Refining a minibinder against a clostridial helix-turn-helix protein

The starting design is an 88-residue, three-helix minibinder that lays its second helix across a helix-turn-helix domain protein from Clostridium. Every structure and binding effect described here is computed rather than measured.

Target sequence: MKKGEKLRLLRENKKLTREALGNEINYSPQMIYKIEVGEKEPSLKFLNTVIKYFEVPVSFFIDEVFDELFNDIRSKDLEDIIINKADLEYRGKILSREEREFILDSINKSLELYYKHININK

Starting design: SRKLIRYARQYNSLRRMAMSNGEYDALDIALLILLVKQAVEKEIKETKEGSPENIGFKRLMKELKELQKIAEKLEEKQQEERERRRRQ

The two are predicted to dock like this:
Amino acid sequence: MKKGEKLRLLRENKKLTREALGNEINYSPQMIYKIEVGEKEPSLKFLNTVIKYFEVPVSFFIDEVFDELFNDIRSKDLEDIIINKADLEYRGKILSREEREFILDSINKSLELYYKHININK
Amino acid sequence: SRKLIRYARQYNSLRRMAMSNGEYDALDIALLILLVKQAVEKEIKETKEGSPENIGFKRLMKELKELQKIAEKLEEKQQEERERRRRQ
């Protein structure tokens, strides 16, 4: 997934128009559109602003080809892996965004039930 | 410390990538440098002020900041070249 496609994912998940996002991060909607469709490469300053605004790890925008070189400093947070890792596979099939969101919701519900069970048995 | 050695090796790899005459996308290099900087910043905060490890991480941070400047200049140059080619 290219950096612009990842930006579009973040913006749409927050249900923001390009104009609304642009007002928040001080970039024109035209610039955001060009970056999202791959017409213009984002600057580091732009990506750093997006990383801070959406509260995602820097690794969200790093190509997975570099995973082996830098895997010891990448996030180990399960939510980050499920939602943000490009081309995440289960049994040889790349998981869609919808499948990843469903899996994460199921994990959250399971952990909530588990923690209730532990608290009851205290 | 094993972490200091590991991060120093990552710095050296990034320096070589930046000097590889365009083999790597400069934006990717700059993001990787930012990632290592965040890891080293955490170690500076978590090590005792003035300890050998703390001093080593602070020295590495200085080198990472200088490399970041180089990578950002390279990124700007690569973006200008892409814009020029697109207009042709």

On that helix, binder Leu27, Leu31, Leu32 and Leu35 cover a hydrophobic stretch of the target that includes Leu44, Leu47, Val58, Ile62, Phe66, Phe70 and Ile73, while binder Asp28 pairs with target Lys3. The first helix leans on target Phe66, Phe70 and Ile73, and the third reaches target Lys40, Glu41 and Leu44. Each variant replaces binder residues in the working design, the best so far, and is compared with it.

For Leu35→Glu, the model expects binding to rise. The leucine touches target Val58, Ile62 and Ile73; the glutamate keeps Val58 and forms a salt bridge with target Arg74, which may repay the lost hydrophobic contact. This becomes the working design.

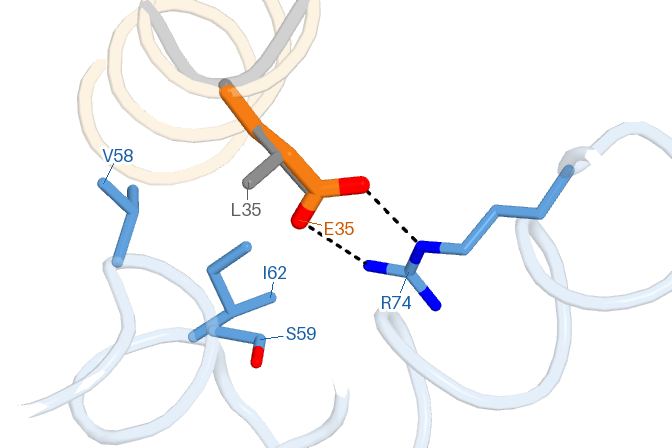
Leu35→Glu beside target Val58, Ile62 and Arg74, with the old side chain gray, the new one orange and target residues blue. Dashes in these pictures mark polar contacts in a single prediction; the text goes by what most predictions agree on, which may be fewer bonds.

If Arg6→Gln is applied to the first helix, predicted binding stays about flat. Both side chains touch and hydrogen-bond to target Ser75, so the positive charge seems dispensable. Arg6 stays.

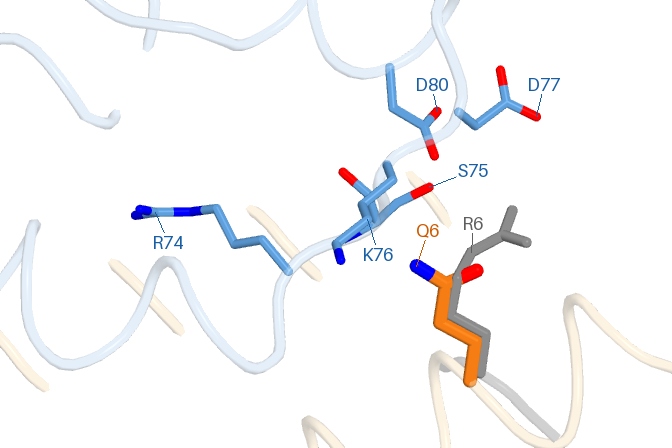
Arg6→Gln near target Arg74, Ser75 and Lys76.

For binding to the target, Tyr7→His with Ile29→Tyr and Leu34→Pro is predicted to be very harmful. The original residues contact target Asp80, Phe66, and Asn48 and Val58, respectively, but the variant cannot be placed reliably. Proline may disrupt the second helix, though its effect is not isolated.

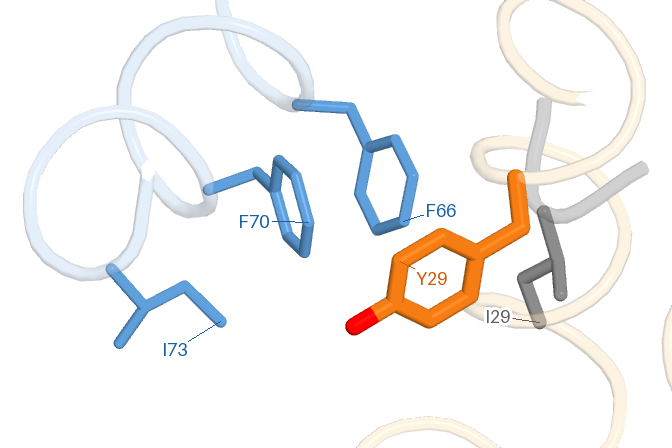
Ile29→Tyr, overlaid on the earlier pose, near target Phe66, Phe70 and Ile73.

Our model estimates that Leu34→Asp, Gln38→Asn and Arg82→Lys together diminish binding. Binder Asp34 hydrogen-bonds to target Asn48, and binder Lys82 pairs with target Glu41. However, binder positions 31, 34 and 38 all lose touch with target Val58, suggesting that the new polar links cannot make up for uncovering it.

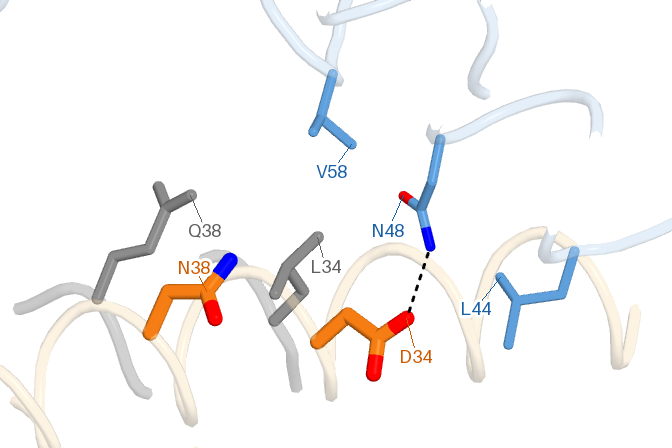
Leu34→Asp and Gln38→Asn near target Leu44, Asn48 and Val58.

For Ser13→Met, Asp28→Glu and Leu32→Lys, the model expects binding to rise sharply. Where serine only grazed target Ile73, methionine lies against Phe70, Ile73 and Arg74. Binder Glu28 preserves the salt bridge to target Lys3 and the hydrogen bond to the backbone of target Asp63. Binder Lys32 gives up target Ile62 and Phe66 but keeps Phe70 and pairs with Asp67, a suitable job for a long chain with a charged tip. All three are carried forward and share the credit.

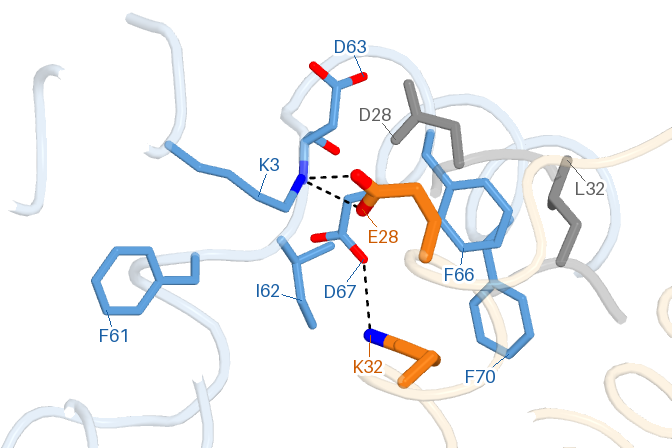
Asp28→Glu and Leu32→Lys among target Lys3, Asp63, Phe66, Asp67 and Phe70.

If Arg9→Leu, Leu27→Arg and Leu31→Lys are applied, predicted binding drops steeply, and no dependable pose emerges. Binder Arg9 had paired with target Asp77, Glu79 and Asp80, while both leucines covered target Leu44 and Leu47. Removing salt bridges and pushing charges into a hydrophobic patch could each be costly.

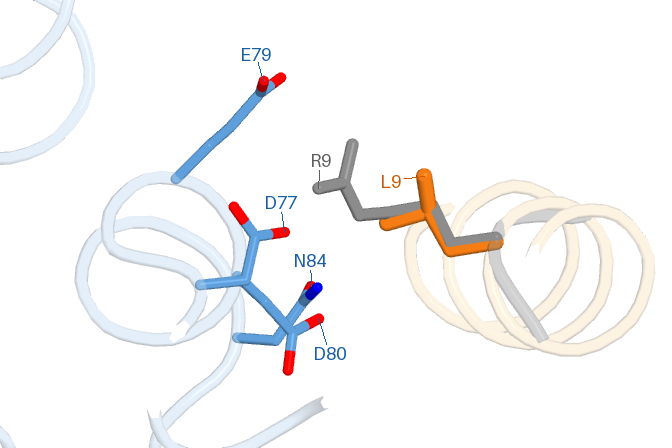
Arg9→Leu, overlaid on the earlier pose, near target Asp77, Glu79 and Asp80.

For binding to the target, Leu34→Tyr with Arg82→Tyr and Arg86→Lys is predicted to be harmful. Binder Tyr34 adds contact with target Leu44 and a hydrogen bond to Asn48, while the other two positions behave as before. Yet binder Leu31 loses target Leu47 and binder Glu35 loses target Val58, so the larger ring may unsettle its neighbours.

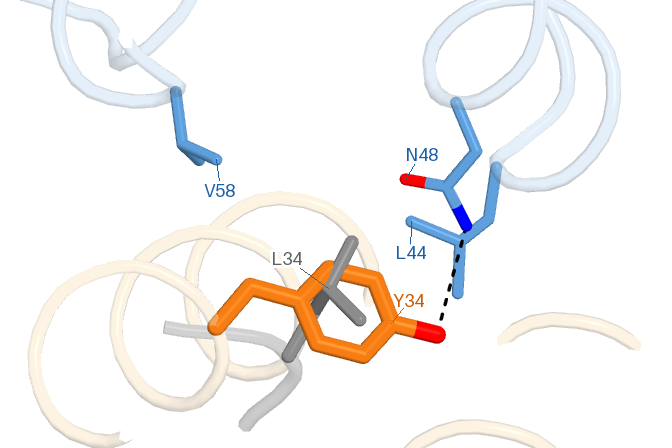
Leu34→Tyr against target Leu44, Asn48 and Val58.

Our model estimates that Glu28→Tyr greatly diminishes binding. The ring rests on target Ile62, Asp63 and Phe66 and hydrogen-bonds to Lys3, but the salt bridge and the bond to the Asp63 backbone disappear. This lone replacement suggests that the site values a carboxylate over added bulk.

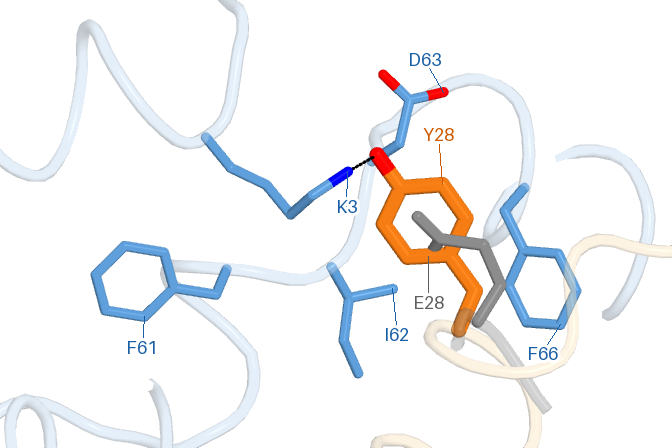
Glu28→Tyr among target Lys3, Ile62, Asp63 and Phe66.

For Glu72→Leu, the model expects binding to hold about steady. Either side chain reaches from the third helix to target Leu44, and the more hydrophobic one gains no new partner. Glu72 stays.

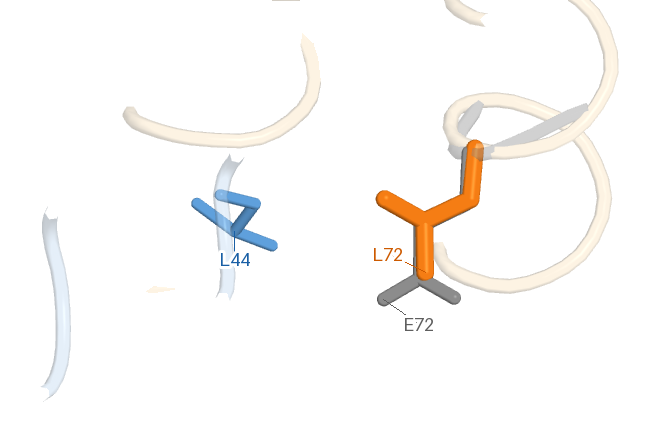
Glu72→Leu beside target Leu44.

If Ile29→Trp is applied, predicted binding goes down. Isoleucine sits against target Phe66, whereas tryptophan only brushes it, perhaps because the broad ring fits poorly. Binder Tyr24 picks up contact with target Phe66, apparently without compensating.

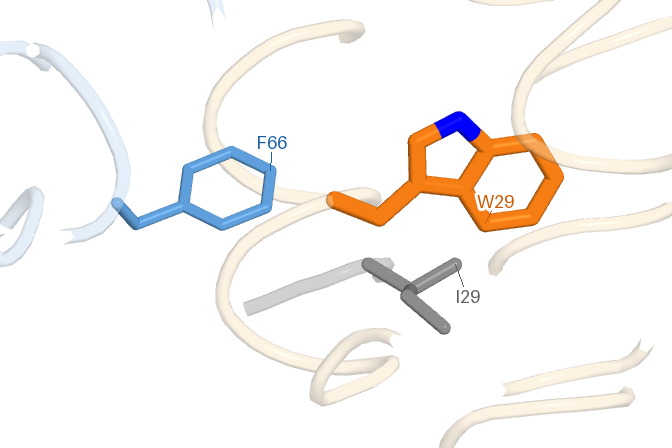
Ile29→Trp beside target Phe66.

For binding to the target, Met13→Gln with Tyr24→Leu and Glu35→Thr is predicted to be harmful. Glutamine keeps methionine's partners, target Phe70, Ile73 and Arg74, but is more polar. Binder Leu24 hardly reaches target Leu69, which tyrosine covered, and binder Thr35 keeps target Val58 but loses Ile62. Thinner hydrophobic coverage is a plausible cause.

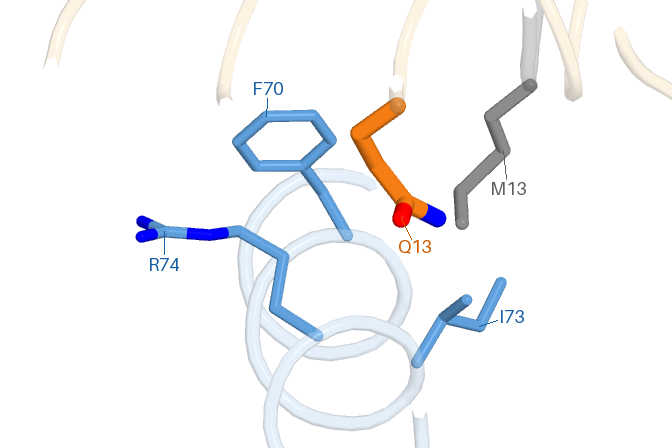
Met13→Gln against target Phe70, Ile73 and Arg74.

Our model estimates that Arg2→Gln, Ala30→Val and Glu75→Tyr together diminish binding. Binder position 2 loses only a glancing contact with target Ile83. Binder Val30 and Tyr75 both touch target Leu44, the tyrosine also hydrogen-bonding to its backbone. Meanwhile binder Leu31, Leu34 and Glu35 each lose a contact, hinting that crowding here shifts the second helix.

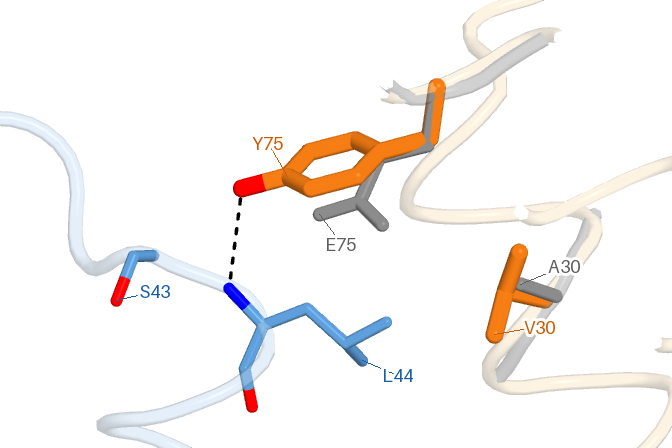
Ala30→Val and Glu75→Tyr near target Ser43 and Leu44.

For Glu28→Tyr with Ile29→Val and Arg82→Lys, the model expects binding to fall sharply. Binder Val29 still touches target Phe66, and binder Lys82 loses only a faint contact with target Glu41. The tyrosine again forfeits the salt bridge to target Lys3 and, given its effect alone, probably explains most of the decline.

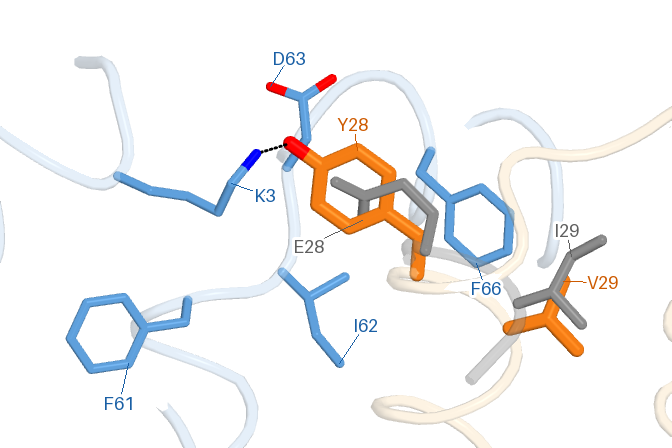
Glu28→Tyr and Ile29→Val near target Lys3, Asp63 and Phe66.

If Leu27→Phe, Glu28→Ala and Gln79→Glu are applied, predicted binding goes far down. Phenylalanine keeps target Leu44 and Leu47 but trades Lys3 and Glu41 for Ser43, and binder Glu79 finds no lasting partner. Alanine retains only target Phe66. The lost links to target Lys3 and Asp63 echo the tyrosine variants, although the blame cannot be divided.

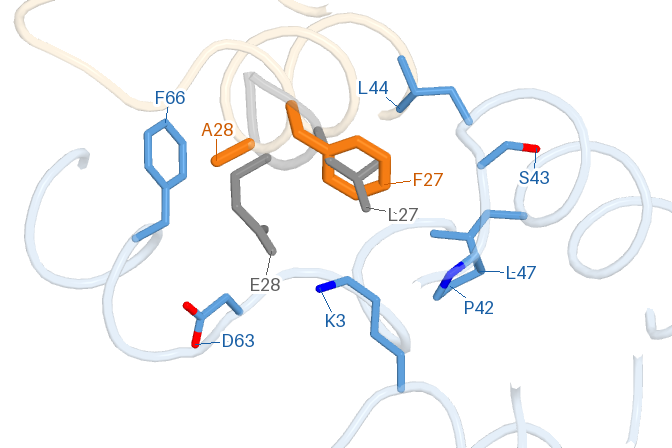
Leu27→Phe and Glu28→Ala near target Lys3, Leu44, Leu47, Asp63 and Phe66.

For binding to the target, Lys32→Leu with Glu35→Tyr and Glu43→Gln is predicted to be very harmful. Leucine regains target Ile62 but surrenders the salt bridge to Asp67, while tyrosine keeps only target Val58. Binder position 43 has no stable contact either way. The result is consistent with this part of the second helix benefiting from long, charged side chains.

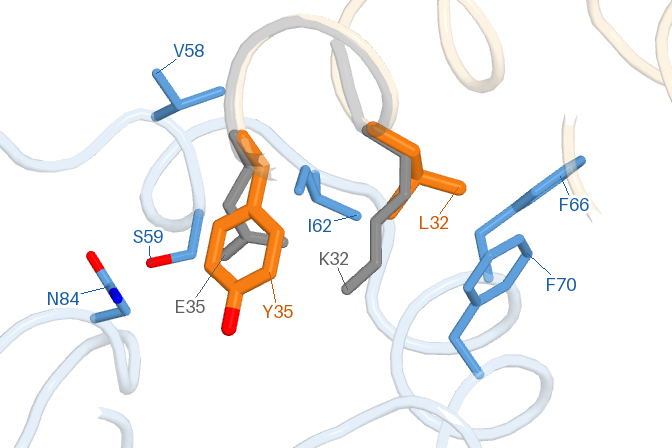
Lys32→Leu and Glu35→Tyr near target Val58, Ile62, Phe66 and Phe70.

Our model estimates that Tyr11→Lys, Ala30→Gly and Lys42→Arg together boost binding. Binder positions 11 and 42 have no lasting target contact before or after. Glycine touches target Leu44 less than alanine did, while binder Gln38 settles against target Val58. The helix may seat differently, but the contacts do not clearly explain the gain. This becomes the working design.

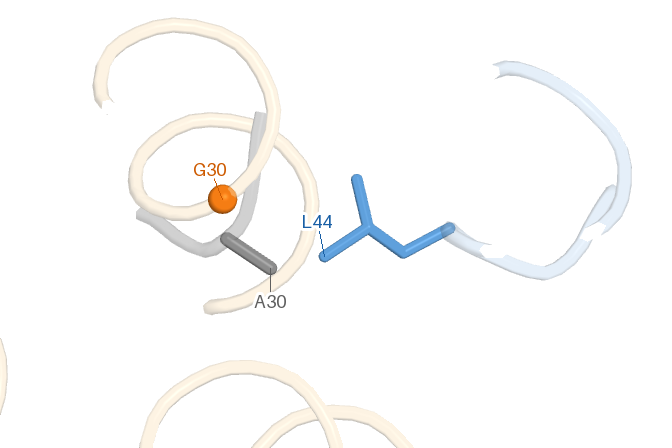
Ala30→Gly beside target Leu44.

For Ile5→Glu, Glu43→Gln and Gln68→Tyr, the model expects binding to rise. Binder Glu5 just reaches target Ile83 and Arg97, and binder Gln43 stays clear of the target. Tyrosine lies against target Leu44, which glutamine only skimmed, and binder Glu75 joins it there. Fuller coverage of that leucine may help, even as binder Arg9 loses its salt bridge to target Glu79. All three are kept.

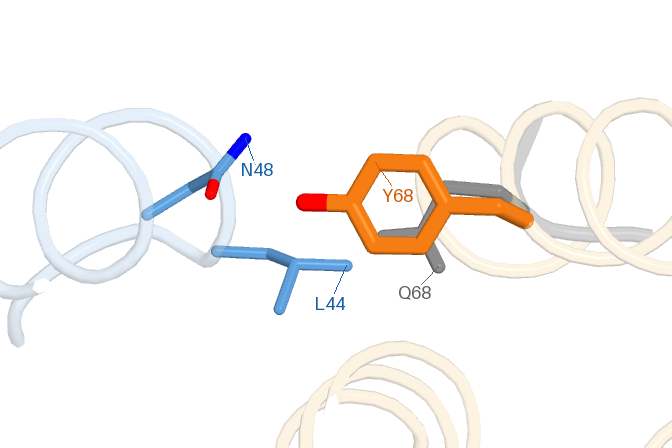
Gln68→Tyr near target Leu44 and Asn48.

That variant is the best overall, with a confidently modelled interface and much better predicted binding than the starting design.

Final design: SRKLERYARQKNMLRRMAMSNGEYDALEIGLKILEVKQAVERQIKETKEGSPENIGFKRLMKELKELYKIAEKLEEKQQEERERRRRQ

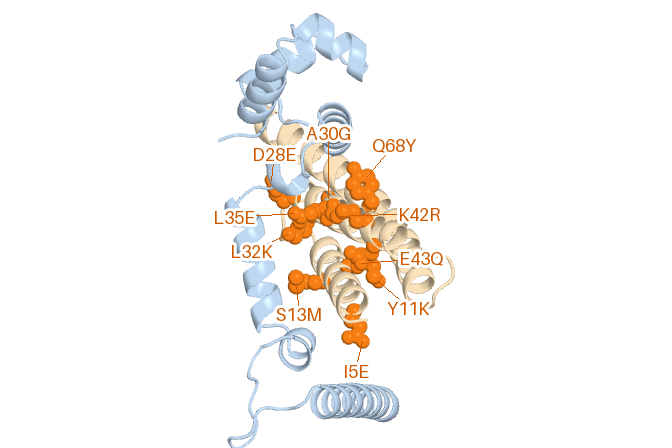
The final complex, with the target pale blue, the binder pale orange and side chains that differ from the start as orange spheres.

Against this target, the predictions favor a hydrophobic centre bordered by well-placed charges. Binder Leu27, Leu31 and Leu34 cover the target's Leu44, Leu47 and Val58 region, with binder Tyr68 also on Leu44. Binder Met13, Met17, Tyr24 and Ile29 cover the patch formed by target Phe66, Leu69, Phe70 and Ile73. The clearest preference is for an acid at binder position 28, facing target Lys3 and the Asp63 backbone. Glutamate is favored at binder position 35, though its early salt bridge does not persist. Lysine at binder position 32, paired with target Asp67, and a very small residue at 30 are supported only by combined replacements.

The predictions argue against tyrosine at binder position 28 and tryptophan at 29 and, less directly, against charges at 27 and 31 or proline, aspartate or tyrosine at 34. Positions 6 and 72 tolerate the replacements tried. Throughout, a new contact counts for little in the model if it comes at the expense of the second helix's existing grip.